The target was an NlpC/P60 domain-containing protein from Hyphomicrobiales.

Target sequence: MPDRLSAWQLEAFSRLIGAPYDPENRAPGFHCWGAFCAAQEILGRAGFPEFVPDSMTNRARIAALTGHPERGRWREIAAPEHGCAVLMGRSSLPIHIGCWLAIDGGGVLHAVPGPGVVFETLSRLRLASWRCITFHLPV

Starting minibinder sequence: MSLEEVRKKFRAKAREVLREHPDPEEAFEKLNEVAYSFFLKNFRGDYALVREALRVLYEELRKRMREQ

Here is the predicted structure of the unmutated complex.
Amino acid sequence: MPDRLSAWQLEAFSRLIGAPYDPENRAPGFHCWGAFCAAQEILGRAGFPEFVPDSMTNRARIAALTGHPERGRWREIAAPEHGCAVLMGRSSLPIHIGCWLAIDGGGVLHAVPGPGVVFETLSRLRLASWRCITFHLPV
Amino acid sequence: MSLEEVRKKFRAKAREVLREHPDPEEAFEKLNEVAYSFFLKNFRGDYALVREALRVLYEELRKRMREQ
Repeated sequence: MPDRLSAWQLEAFSRLIGAPYDPENRAPGFHCWGAFCAAQEILGRAGFPEFVPDSMTNRARIAALTGHPERGRWREIAAPEHGCAVLMGRSSLPIHIGCWLAIDGGGVLHAVPGPGVVFETLSRLRLASWRCITFHLPV
Repeated sequence: MSLEEVRKKFRAKAREVLREHPDPEEAFEKLNEVAYSFFLKNFRGDYALVREALRVLYEELRKRMREQ
């Protein structure tokens, strides 16, 4: 069973929804890593290293998400669990990250260029052409 | 549609959803479903309206939670 969210945590997640996407992760906006870290902090997992992509190219995102030292401490899992990292790609290489929340039927909280911070089900992510989706437990 | 029209429309809709779904976690997901329909209609990049709709919907959820 996923852990139940406290009222404080649910309120905090609801405050993230609707924030704009910002490739520089500057308030009030988030880039994908920034939103992931904010979600982890709400869940009590602080201390993720800041990484600031040099650019917004897919090559830079792939390098950052696959080669970041923090990634070596993550364990890949077969199915999503509450609070896990969700890596997303248009191909097998990830360019995007979100946080799984087991709210009701479950979904991914993530900052998307355009609509900003949203909560999306896996079926909706696949309709948005995220073709490769993997799940990882941060340590 | 203007930002003020979005605010009025989605405030009213949020209050309807919150009456129908007293569990805050269920309401959280349901409010996002409401905004998703609007998001699809705004696929040409009018995302400021989508973000304002989400902000208003979830502001109503937070107001309800503070009353409890």

All structures and changes in binding described here were predicted by computation, and none was measured.

The first mutant, E29K/R62Y, was a far poorer predicted binder than the starting design. Binder E29 had hydrogen-bonded to the backbone of target G105, and binder R62 to that of target S14. Both mutations removed a like-charge pairing, with target D104 and R15 respectively, but the mutant could not be placed reliably, so the cause of the drop remained unclear.

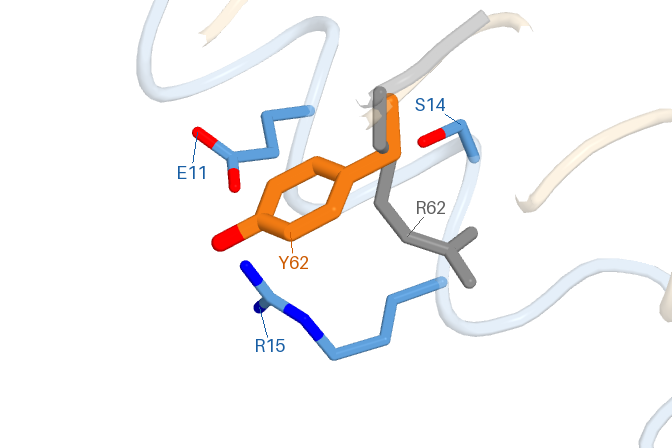
R62Y overlaid on the earlier pose, with the old side chain gray, the new one orange and target E11, S14 and R15 blue. These views use one predicted model apiece and draw its polar contacts as dashes; the text goes by what most predictions agree on, which may be fewer bonds.

E25A/E33D outperformed the starting design in silico and became the best design so far. On binder helix 2, A25 gave up a hydrogen bond to the backbone of target L5 and only grazed target L10, I103 and D104. Binder E33 had lacked a steady partner, whereas the shorter D33 formed a salt bridge with target R124. Binder R55 also gained a hydrogen bond to the backbone of target G18. The new charge pair may have helped, though neither mutation was tested alone.

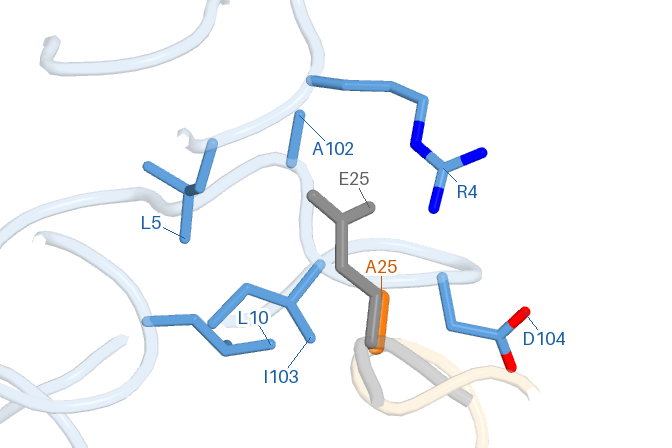
E25A beside target L5, L10, I103 and D104.

With D23I/Y47L added, predicted affinity decreased sharply, and the pair was dropped. Binder loop position 23 had no steady contact before or after. On helix 3, binder Y47 had rested against target G114 and P115, but L47 met target I17 in a different binding pose. The aromatic ring may have helped position the binder against that loop.

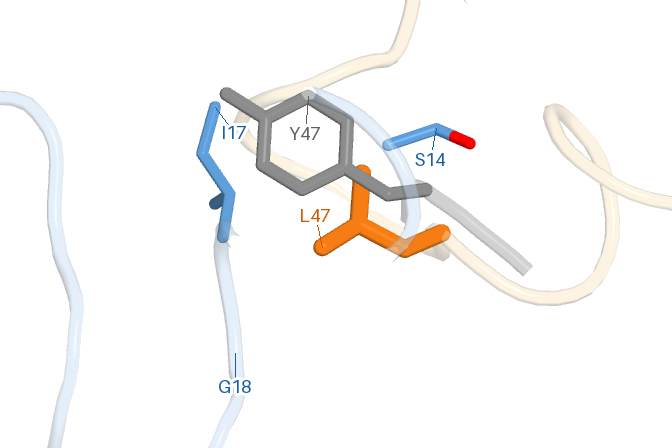
Y47L near target S14, I17 and G18, with the old binder overlaid on the new pose.

E26K/Y58M was predicted to be beneficial and joined E25A/E33D in the best design so far. Binder E26 had only brushed target D104, another acid, while K26 lay against it and formed a salt bridge. Binder M58 kept the tyrosine's contacts with target S14 and I17. The charge reversal seemed the likelier source of the gain, which came despite binder N32 losing its hydrogen bond to the backbone of target F119.

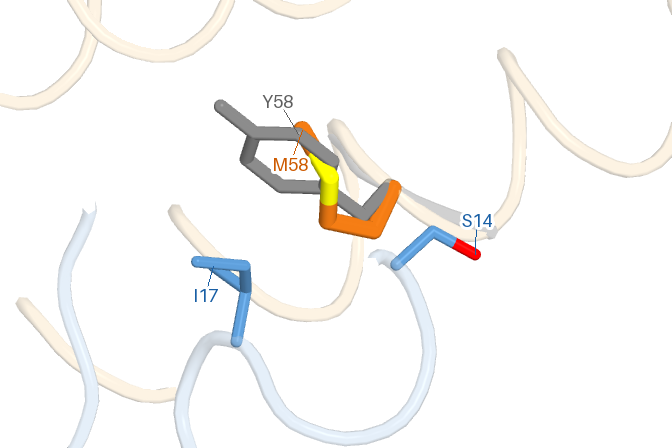
Y58M beside target S14 and I17.

Y36H/L61Y underperformed the best design so far in silico. Binder Y36 had leaned on target R124, and H36 hydrogen-bonded to both target E120 and R124. Binder Y61 pressed against target L10 and S14, where leucine had made little contact. Elsewhere, however, binder E29 and R55 lost their hydrogen bonds to the target backbone, and binder R51 lost contact with target G18. These losses may have outweighed the local gains.

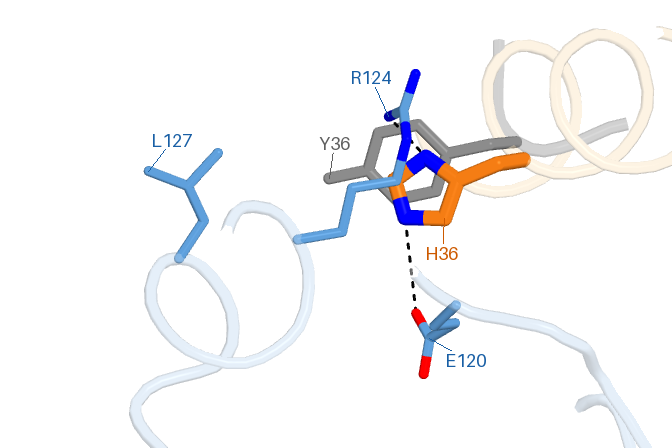
Y36H with target E120, R124 and L127.

Predicted affinity decreased with R51Y/L54K. Binder Y51 kept the arginine's contacts with target P20 and P115 and its backbone hydrogen bond to target G114, but lost target G18. Binder K54 replaced a leucine lying against target I17 and G18, and hydrogen-bonded to the backbone of target I17, P115 and V117. Partly burying a charge may have been costly, and binder E29 and R55 again lost their backbone bonds.

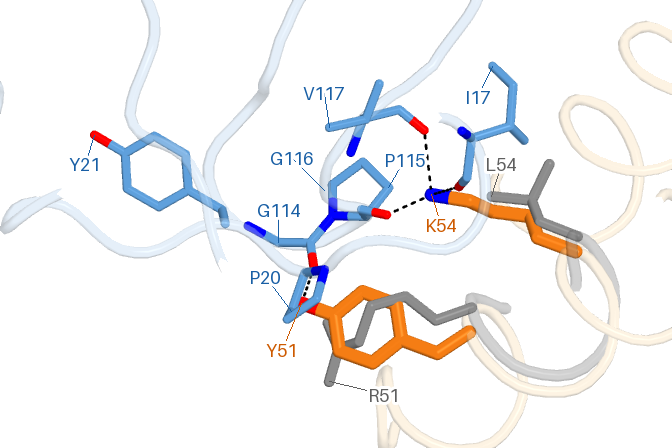
L54K and R51Y among target I17, P20, G114, P115 and V117.

A25I/F39Y was predicted to be neutral and was not kept. Binder I25 settled against target I103, which alanine had only grazed, and binder P24 gained contact with target L10. Binder Y39 lost the phenylalanine's faint touch on target P115, and binder E29 lost its bond to target G105. The gains and losses may have cancelled.

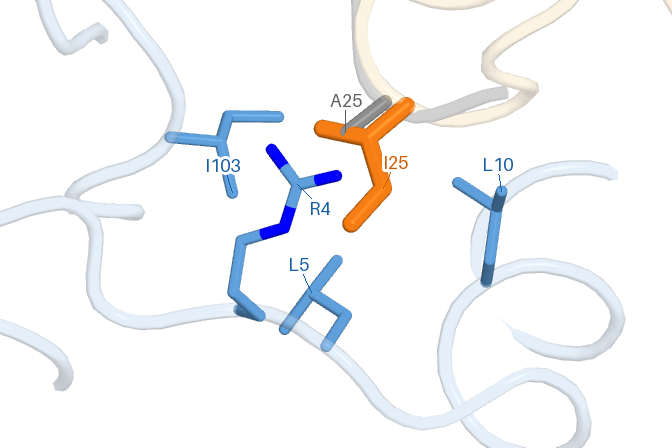
A25I near target R4, L5, L10 and I103.

A25L/Y47H left predicted affinity about the same, so the best design so far stood. Binder L25 reached further than alanine, to target R4, L5, L10 and I103, while binder R51 lost contact with target G18. Binder H47 preserved the tyrosine's contacts with target G114 and P115, suggesting that another flat ring could serve there.

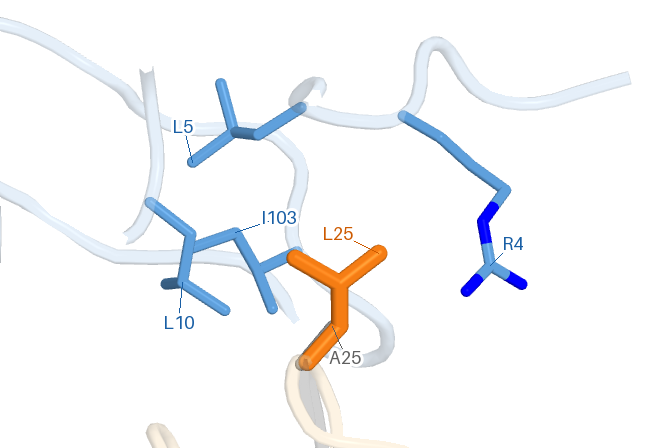
A25L near target R4, L5, L10 and I103.

P24S/F28E was predicted to be strongly deleterious. Binder F28 had filled a hydrophobic patch formed by target L10, I17, I103 and F119. In the mutant the pose changed, and binder E28 hydrogen-bonded to target W8 instead, while binder S24 lost the proline's slight contact with target L10. A carboxylate was probably ill suited to the nonpolar patch.

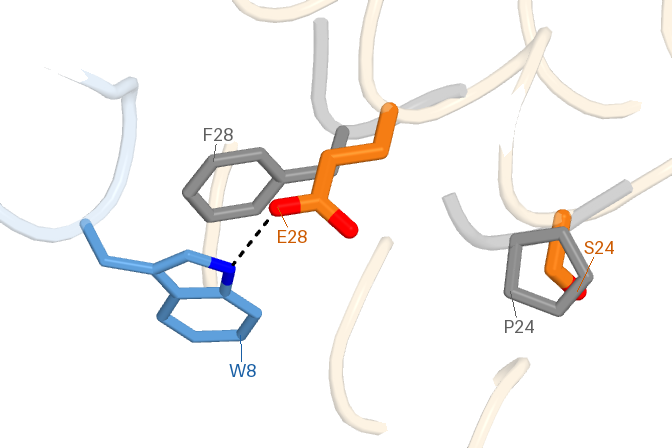
F28E and P24S with target W8, the old binder overlaid on the new pose.

The E29Q/R55N mutant performed about as well in silico as the best design so far and was not carried forward. Binder Q29 touched target D104 and F119 without the glutamate's like charge, but lacked its bond to target G105. Binder N55 lost the arginine's bond to target G18 and only skimmed target I17 and G18. Either those bonds mattered little or relief from repulsion made up for them.

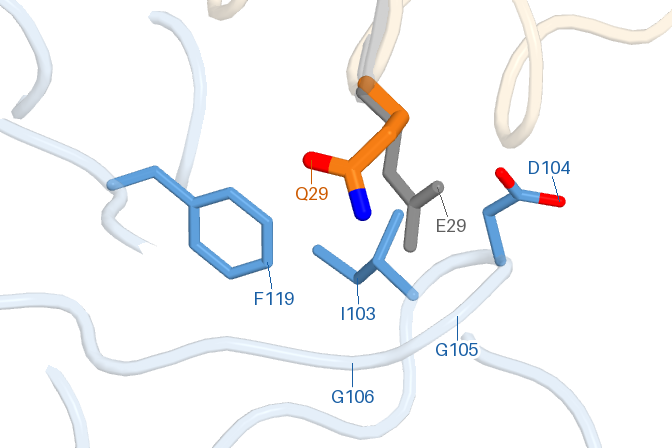
E29Q beside target D104, G105 and F119.

F28V/R51A gave a much poorer predicted binder. No reliable pose emerged, so new contacts could not be read. Valine offered less bulk for the target's hydrophobic patch, and alanine was unlikely to span target G18, P20, G114 and P115 as binder R51 had. Either truncation could have been responsible.

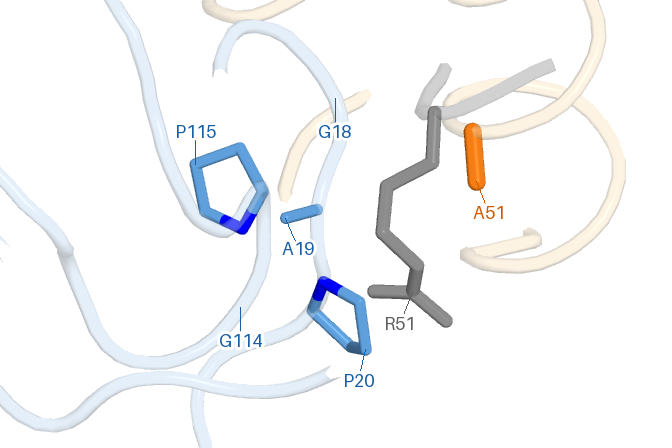
R51A overlaid on the earlier pose, near target G18, P20, G114 and P115.

For L54Y/L61T, predicted affinity fell steeply. Binder L54 had sat against target I17 and G18, while binder L61 had scarcely reached target S14. Tyrosine may have been too bulky for the site at 54, but the mutant's placement was too uncertain to confirm this.

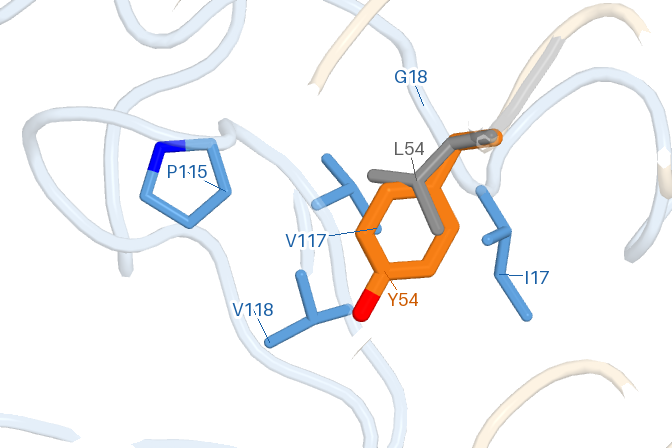
L54Y with target I17, G18, P115, V117 and V118.

R51N/M65G underperformed by a wide margin in silico. Binder N51 hydrogen-bonded to the backbone of target P115 but gave up the arginine's broader contacts across the two target loops. Binder G65 lost the methionine's hold on target A7 and L10. Reduced packing at both sites was a plausible cause, and glycine may also have loosened helix 3.

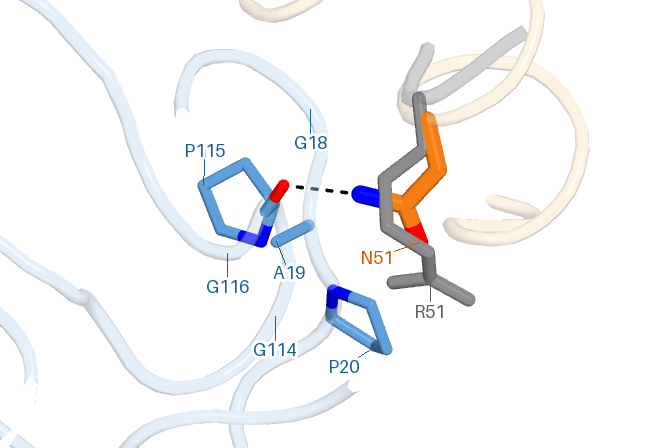
R51N near target G18, P20, G114 and P115.

A large decrease in predicted affinity followed F28Y/R62K, and the complex had no dependable pose. Although both mutations were conservative, the added hydroxyl may have fitted poorly in the target's hydrophobic patch. Lysine may also have failed to reproduce the hydrogen bonds from binder R62 to the side chain and backbone of target S14.

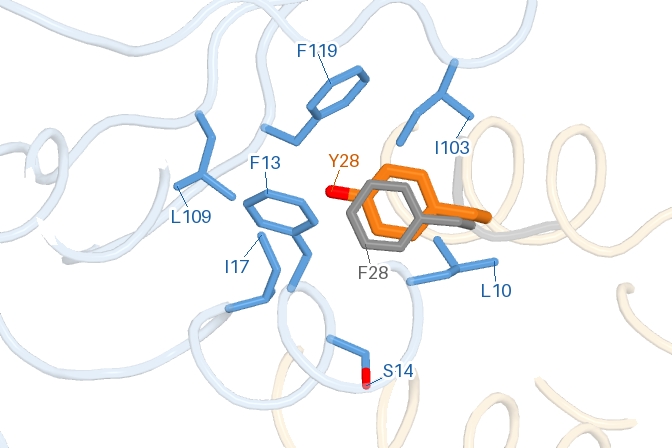
F28Y overlaid on the earlier pose, among target L10, F13, I17, I103 and F119.

F28M/Y36F was predicted to be highly deleterious. Binder M28 retained target L10 and I17 but no longer reached target I103 or F119, whereas binder F36 still lay against target R124. Binder K26 lost its salt bridge, and binder R51 and L54 lost contact with target G18 and I17 respectively. This suggested that hydrophobicity without the ring's shape was insufficient at 28.

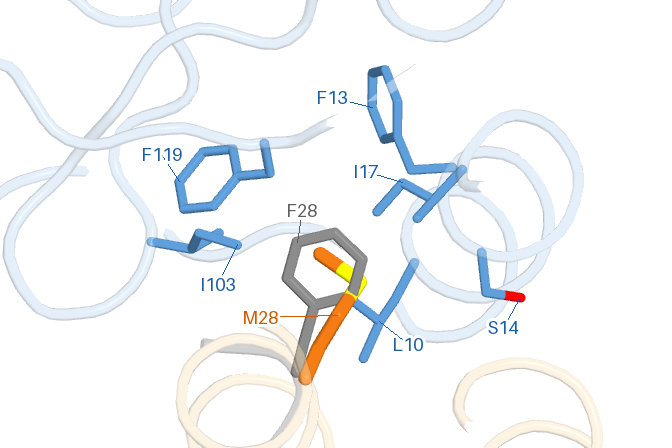
F28M among target L10, F13, I17, I103 and F119.

F28P/Y36F fell far short of the best design so far in silico. No trustworthy pose was available to show contacts. Proline removed the ring that had filled the target's hydrophobic patch and probably distorted binder helix 2. A cost from losing the hydroxyl of binder Y36, beside target R124, could not be excluded.

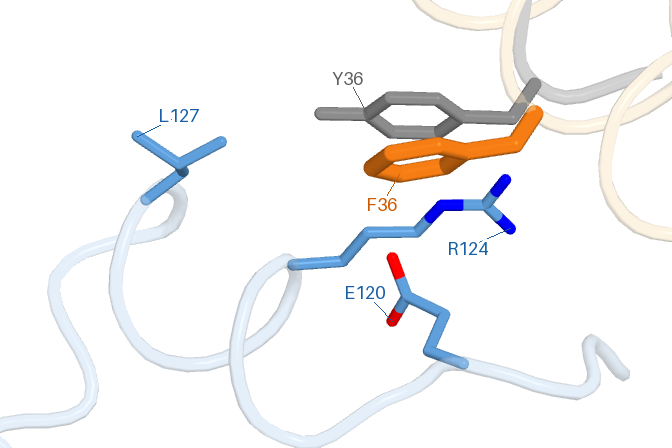
Y36F overlaid on the earlier pose, near target E120, R124 and L127.

The best design overall was E25A/E26K/E33D/Y58M, a better predicted binder than the start, with a confidently modelled interface.

Final sequence: MSLEEVRKKFRAKAREVLREHPDPAKAFEKLNDVAYSFFLKNFRGDYALVREALRVLMEELRKRMREQ

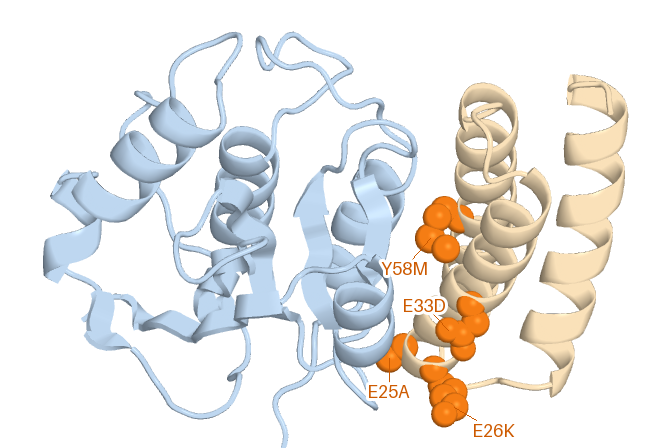
The final complex, with the target pale blue, the binder pale orange and side chains that differ from the start as orange spheres.

The predictions favored a binder with phenylalanine at 28, against target L10, I17, I103 and F119, flanked by complementary charges: lysine at 26 for target D104 and aspartate at 33 for target R124. On binder helix 3, they favored a flat ring at 47 and arginine at 51 against target G114 and P115, leucine at 54 and methionine at 58 against target I17, arginine at 62 for target S14, and methionine at 65 for target A7 and L10. Binder positions 25, 29 and 55 appeared more tolerant, and extra contacts did not by themselves raise predicted affinity.

Because mutations came in pairs, each preference remained an inference. The predictions argued most consistently against replacing binder F28, even conservatively, and also against shortening binder R51, putting charge or bulk at 54, or introducing proline or glycine into the contacting helices.